Engineer: The target is a DUF370 domain-containing protein from Bacillota, possibly just one domain of it: MFLHLGGSTVVEGKKIIAILNLEKGSAFKNLLNNNQNKKVEDVSEGKPKALVLTDDRIYITPISSLTLNKRAKEFFLL

The starting binder is a nanobody, numbered sequentially rather than by an antibody scheme: QVQLVESGGGLVQPRGSLRLSCAASGFVDDILQMSWYRQAPGKEREMVSTILMFADVPNYSDSVKGRFTISRDNAKNTVYLHMNSLKPEDTAVYYCNAFYDGKSPWGQGTQVTVSS

Folding the sequences together gives this model.
């Protein structure tokens, strides 16, 4: 099952560890400090709304964390 | 709480180069992204380039790819826009923007004029 993050970028749902809201707060700082060994792939095109942590990298996406969480739940129900 | 000051604008001939600077002060550790926008007379403000502060990942609009480069100096909390191969169409006020905690403060802008 794949989750679209913007453009042609997709991630296997089972690889997703966390989805973080970037539109408010500063919790991304702690997440980044704890995951300094992971590459960052920015697909937000200047509109960062959510951070998606996976087992091998971090994605910055223009799709909101609320939308991504809803889509991820729908995949698991199917 | 974040203050932005742009500098480095001016008059330049076509195919010339300029370097713009944006100095950030205040709560700079919380900045997720810094960006350059521009606004020509009678037009809407448009994105030129962005950079994620924690990973040095740049983005560019199609109109400036290959000609402009964004970079930063973390020691000085400063972001640069290196503009090469300038065209009359690049004439605009260039604004620095910082995105942090749902807020997007702007600098005052710096004028870039490319003679036609």
């Amino acid at each position: 099952m794949f989750l679209h993050l913007g453009g042609s970028t997709v991630v296997e749902g089972k690889k997703i560890i966390a989805i973080l809201n970037l539109e408010k707060g500063s919790a991304f700082k702690n997440l980044l400090n704890n995951n300094q060994n992971k590459k960052v792939e920015d697909v937000s095109e200047g509109k960062p709304k959510a951070l998606v942590l996976t087992d091998d990298r971090i994605y910055i996406t223009p799709i909101s964390s609320l939308t991504l969480n809803k889509r991820a739940k729908e995949f698991f129900l199917l | 709480q974040v203050q932005l000051v742009e500098s480095g604008g001016g008059l330049v001939q076509p195919r010339g180069s300029l370097r713009l600077s944006c100095a950030a002060s205040g709560f700079v550790d919380d900045i997720l992204q810094m960006s350059w926008y521009r606004q020509a007379p009678g037009k809407e403000r448009e994105m030129v380039s962005t950079i994620l502060m924690f990973a040095d990942v740049p983005n560019y609009s199609d109109s400036v790819k290959g000609r402009f480069t964004i970079s930063r100096d973390n020691a000085k909390n400063t972001v640069y826009l290196h503009m090469n191969s300038l065209k009359p169409e690049d004439t605009a006020v260039y604004y620095c923007n910082a995105f942090y905690d749902g807020k997007s403060p702007w600098g005052q802008g710096t004028q870039v004029t490319v003679s036609s």

What is the site like?

Analyst: The target offers helical F28 and L32, strand residues V40, D42, K49 and I60, and loop residues L22, K24 and E45 through P48. All three of the binder's CDR loops reach it. Every structure and outcome here is a model's estimate, presumably sensible but never measured.

Engineer: What do Q33S in CDR1 and N59K in CDR2 do?

Analyst: The pair is computed to be favorable and becomes the incumbent. Q33 rests on the target's G46 and P48; the smaller serine keeps P48 and hydrogen-bonds to the G46 backbone. K59 replaces asparagine's hydrogen bond to target D42 with one to that residue's backbone. The pose also shifts, bringing binder M47 against target E45, so neither mutation can take sole credit.

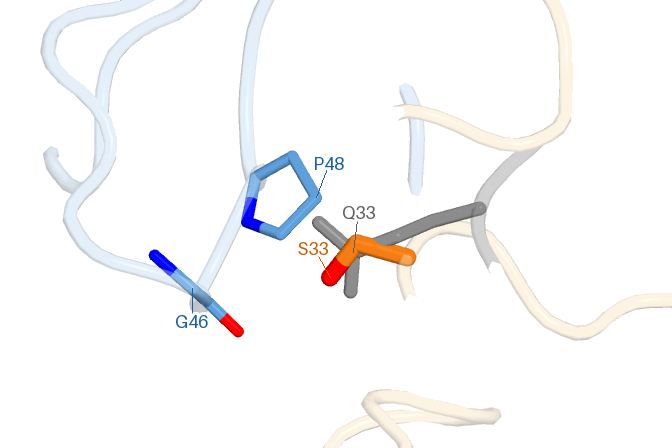
Q33S near the target's G46 and P48, with the old side chain gray, the new one orange and target residues blue. These views use one predicted model apiece and draw its polar contacts as dashes; the text counts only contacts that most of the models share.

Engineer: And G102A in CDR3?

Analyst: This variant is less likely to bind, by the model. Glycine's backbone hydrogen-bonds to target E23, whereas alanine only grazes it. The methyl may disturb that bond while offering nothing in return.

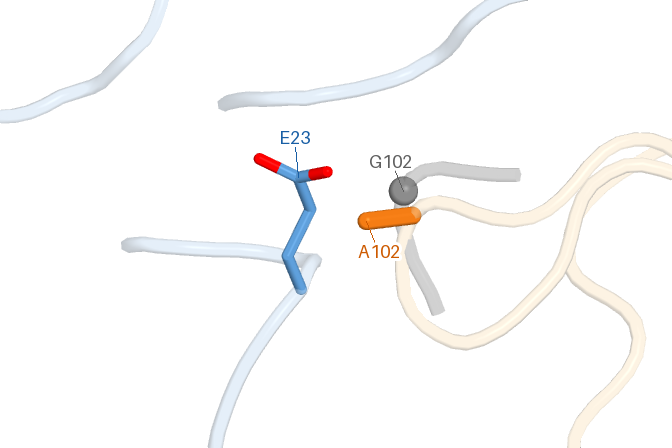
G102A beside the target's E23.

Engineer: What about F54W with K59Y, both in CDR2?

Analyst: They are computed to be strongly unfavorable, and no reliable pose emerges. F54 sits among the target's hydrophobic L22, F28, L32 and I60, where tryptophan may be too large. Losing K59's hydrogen bond could also matter.

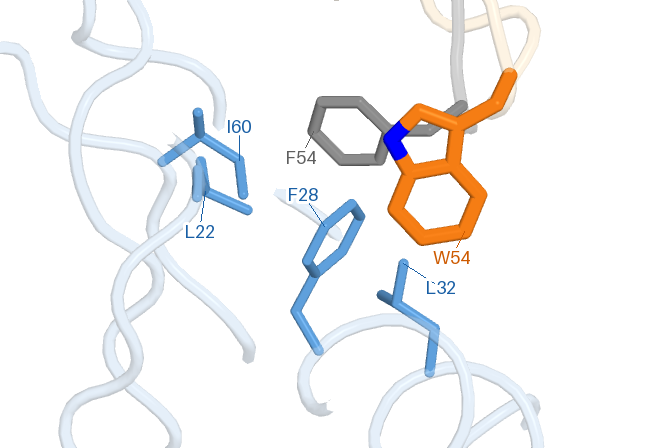
F54W overlaid on the incumbent's pose, with target L22, F28, L32 and I60.

Engineer: How do S35L in CDR1 and G102E fare?

Analyst: By the model, binding is far less likely, with no dependable placement. S35 only brushes target G46, so leucine might crowd the interface, while glutamate might disrupt G102's bond to target E23. The effects cannot be separated.

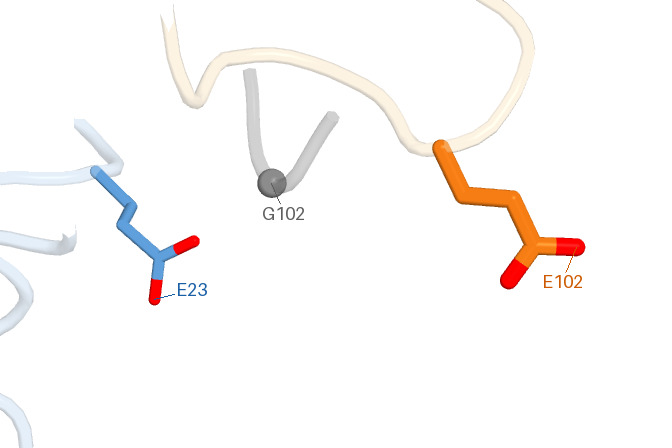
G102E superimposed on the incumbent's pose near target E23.

Engineer: What comes of D30E in CDR1?

Analyst: It is computed to be about neutral, so the incumbent stays. Neither acid holds a steady contact with the target here, which fits a longer side chain making little difference.

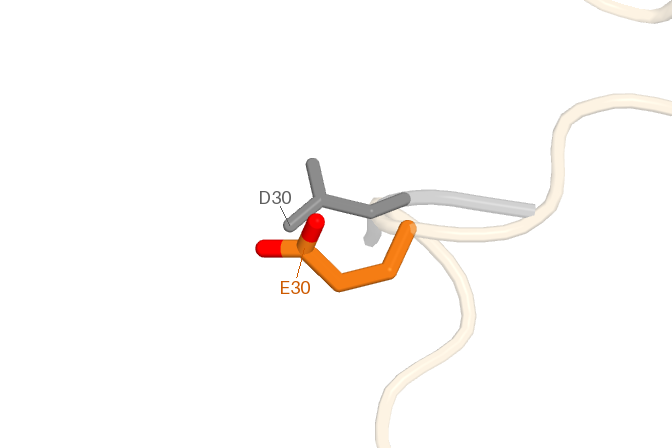
D30E, with no target residue close enough to draw.

Engineer: And L52Q in CDR2 with G102V?

Analyst: The model makes this variant much less likely to bind and cannot settle on a pose. L52 lies against the target's D42, P48 and I60, a partly nonpolar patch that may suit glutamine poorly. Branched valine could also distort the CDR3 backbone.

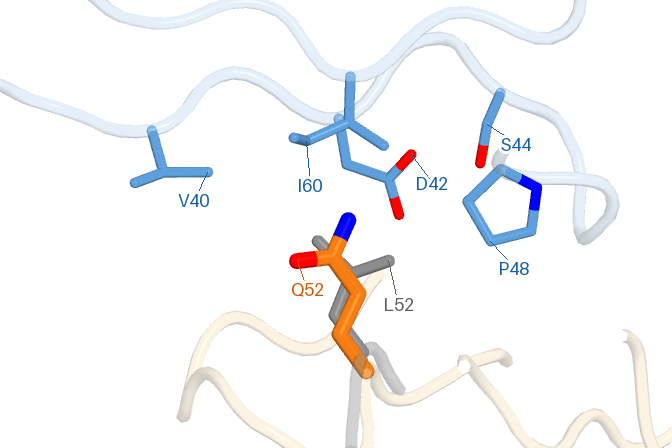
L52Q laid onto the incumbent's pose, with target V40, D42, S44, P48 and I60.

Engineer: What happens with L32F and S33R in CDR1?

Analyst: Together they are computed to be highly unfavorable, leaving the pose uncertain. Binder L32 touches the target's L22, E23 and P48, and S33 bonds to its G46 backbone. Both replacements are bulkier, and either might overfill the space.

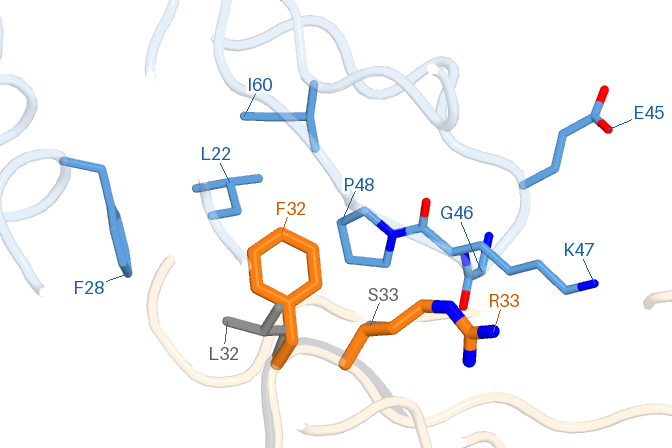
L32F and S33R overlaid on the incumbent's pose, with target L22, F28, E45 through P48, and I60.

Engineer: How about L52S alone?

Analyst: Binding becomes far less likely, by the model, and no convincing complex forms. Serine is small and polar, so it presumably cannot cover the target's P48 and I60 as leucine does.

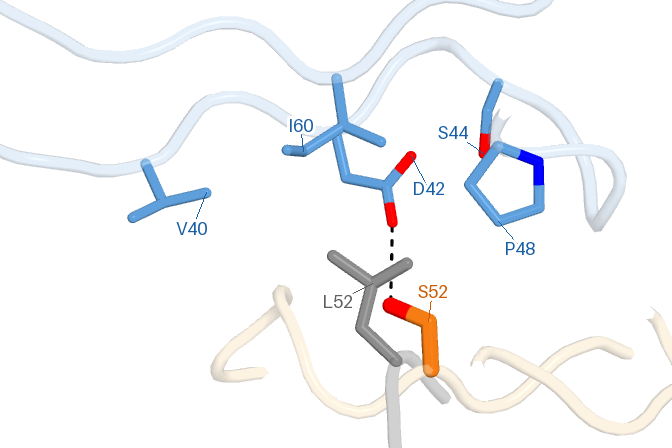
L52S among the target's V40, D42, S44, P48 and I60.

Engineer: What does the binder's L32I do?

Analyst: It is computed to be unfavorable. Isoleucine keeps the target's L22 and P48 and trades E23 for F28. Binder D30 gains a salt bridge to target K29, but S33 loses its G46 bond, and both S33 and L52 leave P48. Branching near the backbone may nudge these neighbors out of position.

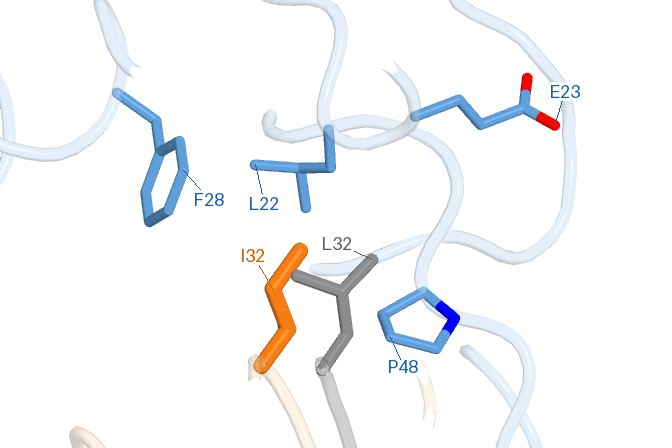
L32I with the target's L22, E23, F28 and P48.

Engineer: And L52M?

Analyst: The model rates it much less likely to bind, with no trustworthy pose. Methionine is hydrophobic too, which suggests that leucine's branched shape matters against the target's P48 and I60.

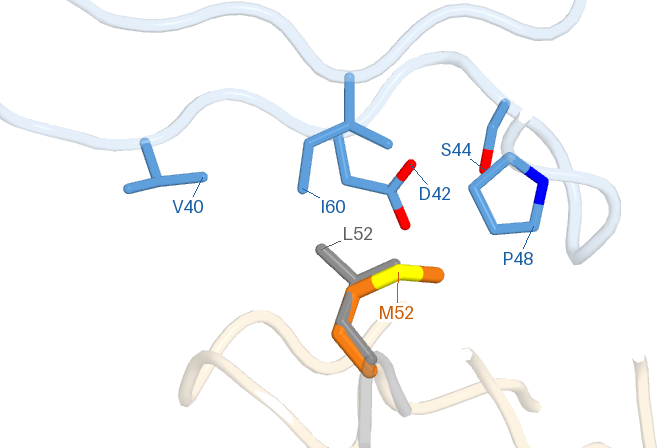
L52M near target V40, D42, S44, P48 and I60.

Engineer: What about F54L?

Analyst: That mutation is computed to be sharply unfavorable, and the binder's placement becomes unclear. Leucine probably cannot span the target's L22, F28, L32 and I60 as the broad, flat ring does.

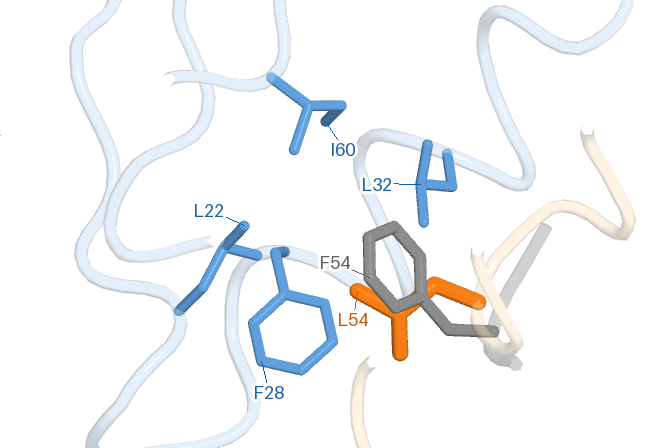
F54L amid the target's L22, F28, L32 and I60.

Engineer: How does T50K in CDR2 turn out?

Analyst: It is far less likely to bind, by the model, which finds no firm pose. Threonine just skims the target's D42 and G46. Despite the acid nearby, there may be no room for a long, charged lysine.

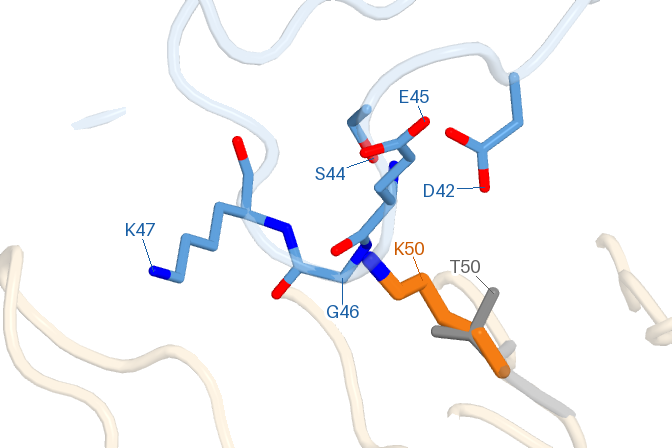
T50K superimposed on the incumbent's pose, with target D42 and S44 through K47.

Engineer: What about G102D?

Analyst: This variant is computed to be favorable and takes over as the incumbent. Glycine's backbone bond to target E23 gives way to a faint contact between aspartate and target K49. Charge attraction could offer compensation that alanine lacks, though so light a contact explains little. Glutamate appears only alongside S35L, so it is no clean comparison.

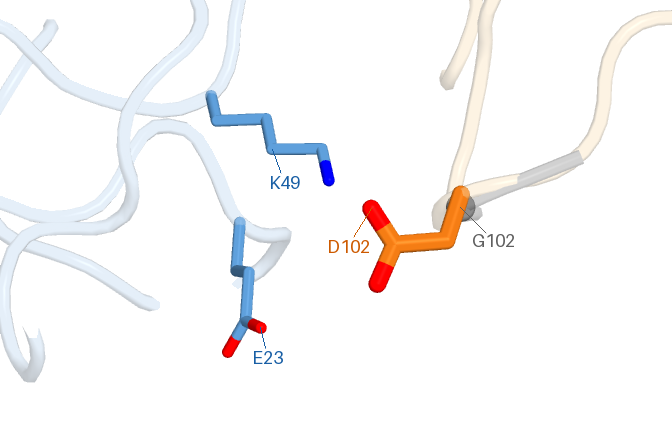
G102D with the target's E23 and K49.

Engineer: And S33D combined with L52M?

Analyst: By the model, the pair is much less likely to bind, and its pose is unresolved. Aspartate may be a poor partner for the target's G46 backbone, but L52M is already damaging alone, so S33D's share is unknown.

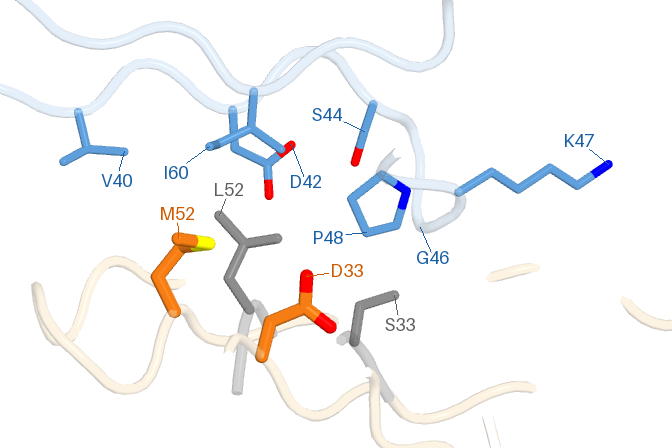
L52M and S33D with target V40, D42, S44, G46, K47, P48 and I60.

Engineer: What do S33Q and the CDR2 mutation V57A give?

Analyst: They are computed to be very unfavorable. Glutamine leans on the target's G46 and P48 without serine's hydrogen bond, while alanine keeps valine's contact with target V40. Binder M47 leaves target E45, and binder F99 leaves target K49. A new salt bridge from D102 to K49 does not rescue the variant.

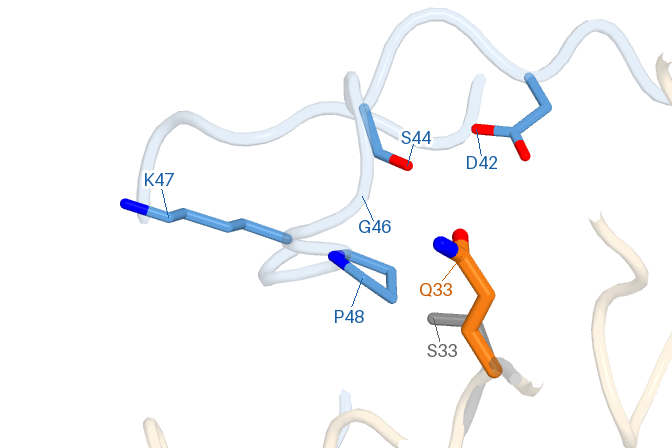
S33Q beside target D42, S44, G46, K47 and P48.

Engineer: How does L52H compare?

Analyst: Binding is far less likely, by the model. Histidine hydrogen-bonds to target D42 and still touches P48, but loses I60. The bridge from D102 to target K49 appears again, while M47 loses target E45. The polar gains apparently cannot replace leucine's nonpolar fit.

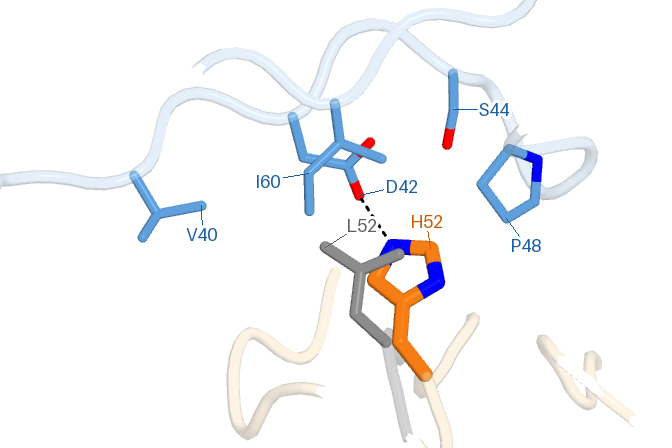
L52H with the target's V40, D42, S44, P48 and I60.

Engineer: And S33Q with F99W in CDR3?

Analyst: The combination is computed to be heavily unfavorable, with no credible pose. F99 lies along the target's K47, P48 and K49, where tryptophan may not fit. Serine's bond to target G46 is also forfeited, so either mutation could be responsible.

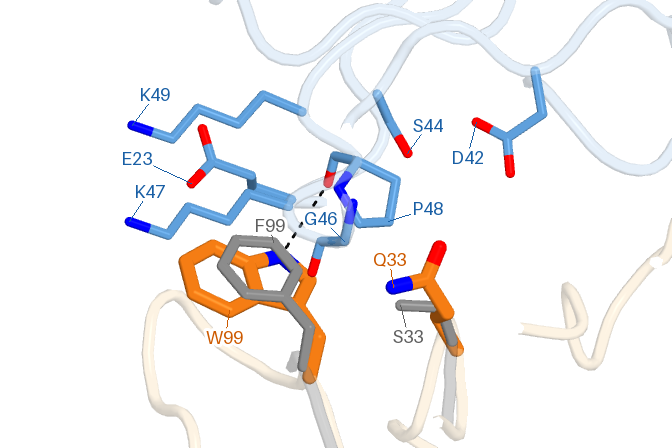
F99W and S33Q with target E23, D42, S44 and G46 through K49.

Engineer: What about V57A by itself?

Analyst: It is more likely to bind, by the model, and becomes the incumbent. Alanine still meets target V40, binder A55 joins it there, and K59 settles against target D42. The smaller side chain may let CDR2 sit closer. This also points to S33Q as the liability in their earlier pairing.

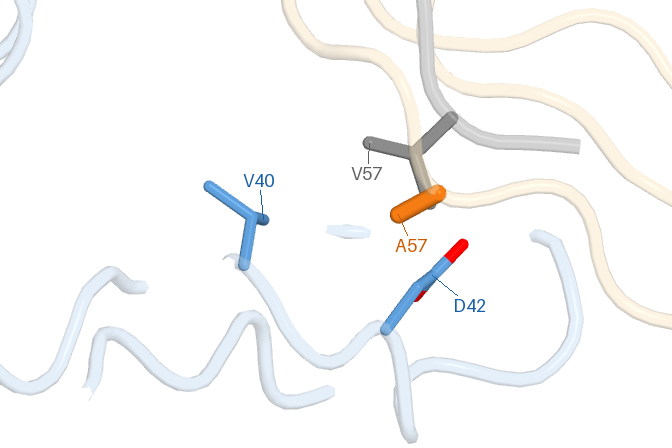
V57A near the target's V40 and D42.

Engineer: Which design is best overall?

Analyst: That last incumbent, carrying Q33S, V57A, N59K and G102D: QVQLVESGGGLVQPRGSLRLSCAASGFVDDILSMSWYRQAPGKEREMVSTILMFADAPKYSDSVKGRFTISRDNAKNTVYLHMNSLKPEDTAVYYCNAFYDDKSPWGQGTQVTVSS

It is predicted to be far more likely to bind than the start, with a confidently modelled interface that includes a salt bridge from binder D30 to target K24.

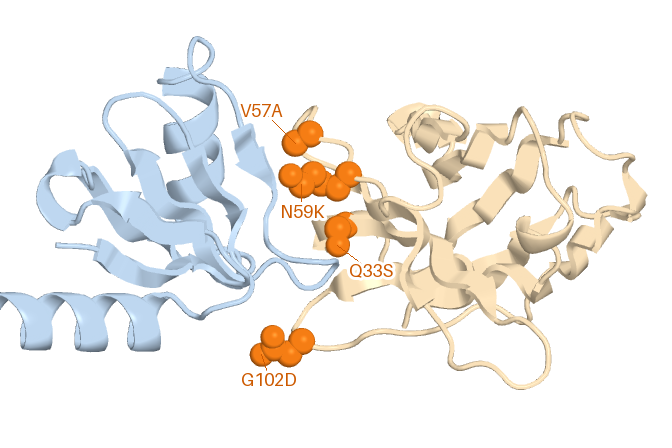
The whole final complex, with the target pale blue, the binder pale orange and side chains that differ from the start as orange spheres.

Engineer: So what does this target want from a binder?

Analyst: The predictions favor a closely fitted hydrophobic core: binder F54 against the target's L22, F28, L32 and I60, and binder L52 against its D42, P48 and I60. Binder L32 and F99 flank target P48, while a small serine at 33 bonds to the target's G46 backbone. Around that core they favor alanine at 57 by target V40 and aspartate at 102, although the latter has no steady contact in the final model. Lysine at 59 accompanies the gains without being tested alone, and position 30 accepts either acid.

They disfavor shrinking F54, swapping L52 for polar residues or even methionine, isoleucine at 32 and lysine at 50. Extra bulk at 33, 35, 54 or 99 is suspect, though seen only in paired mutations. Here, an added hydrogen bond or salt bridge is not predicted to make up for a poorer fit.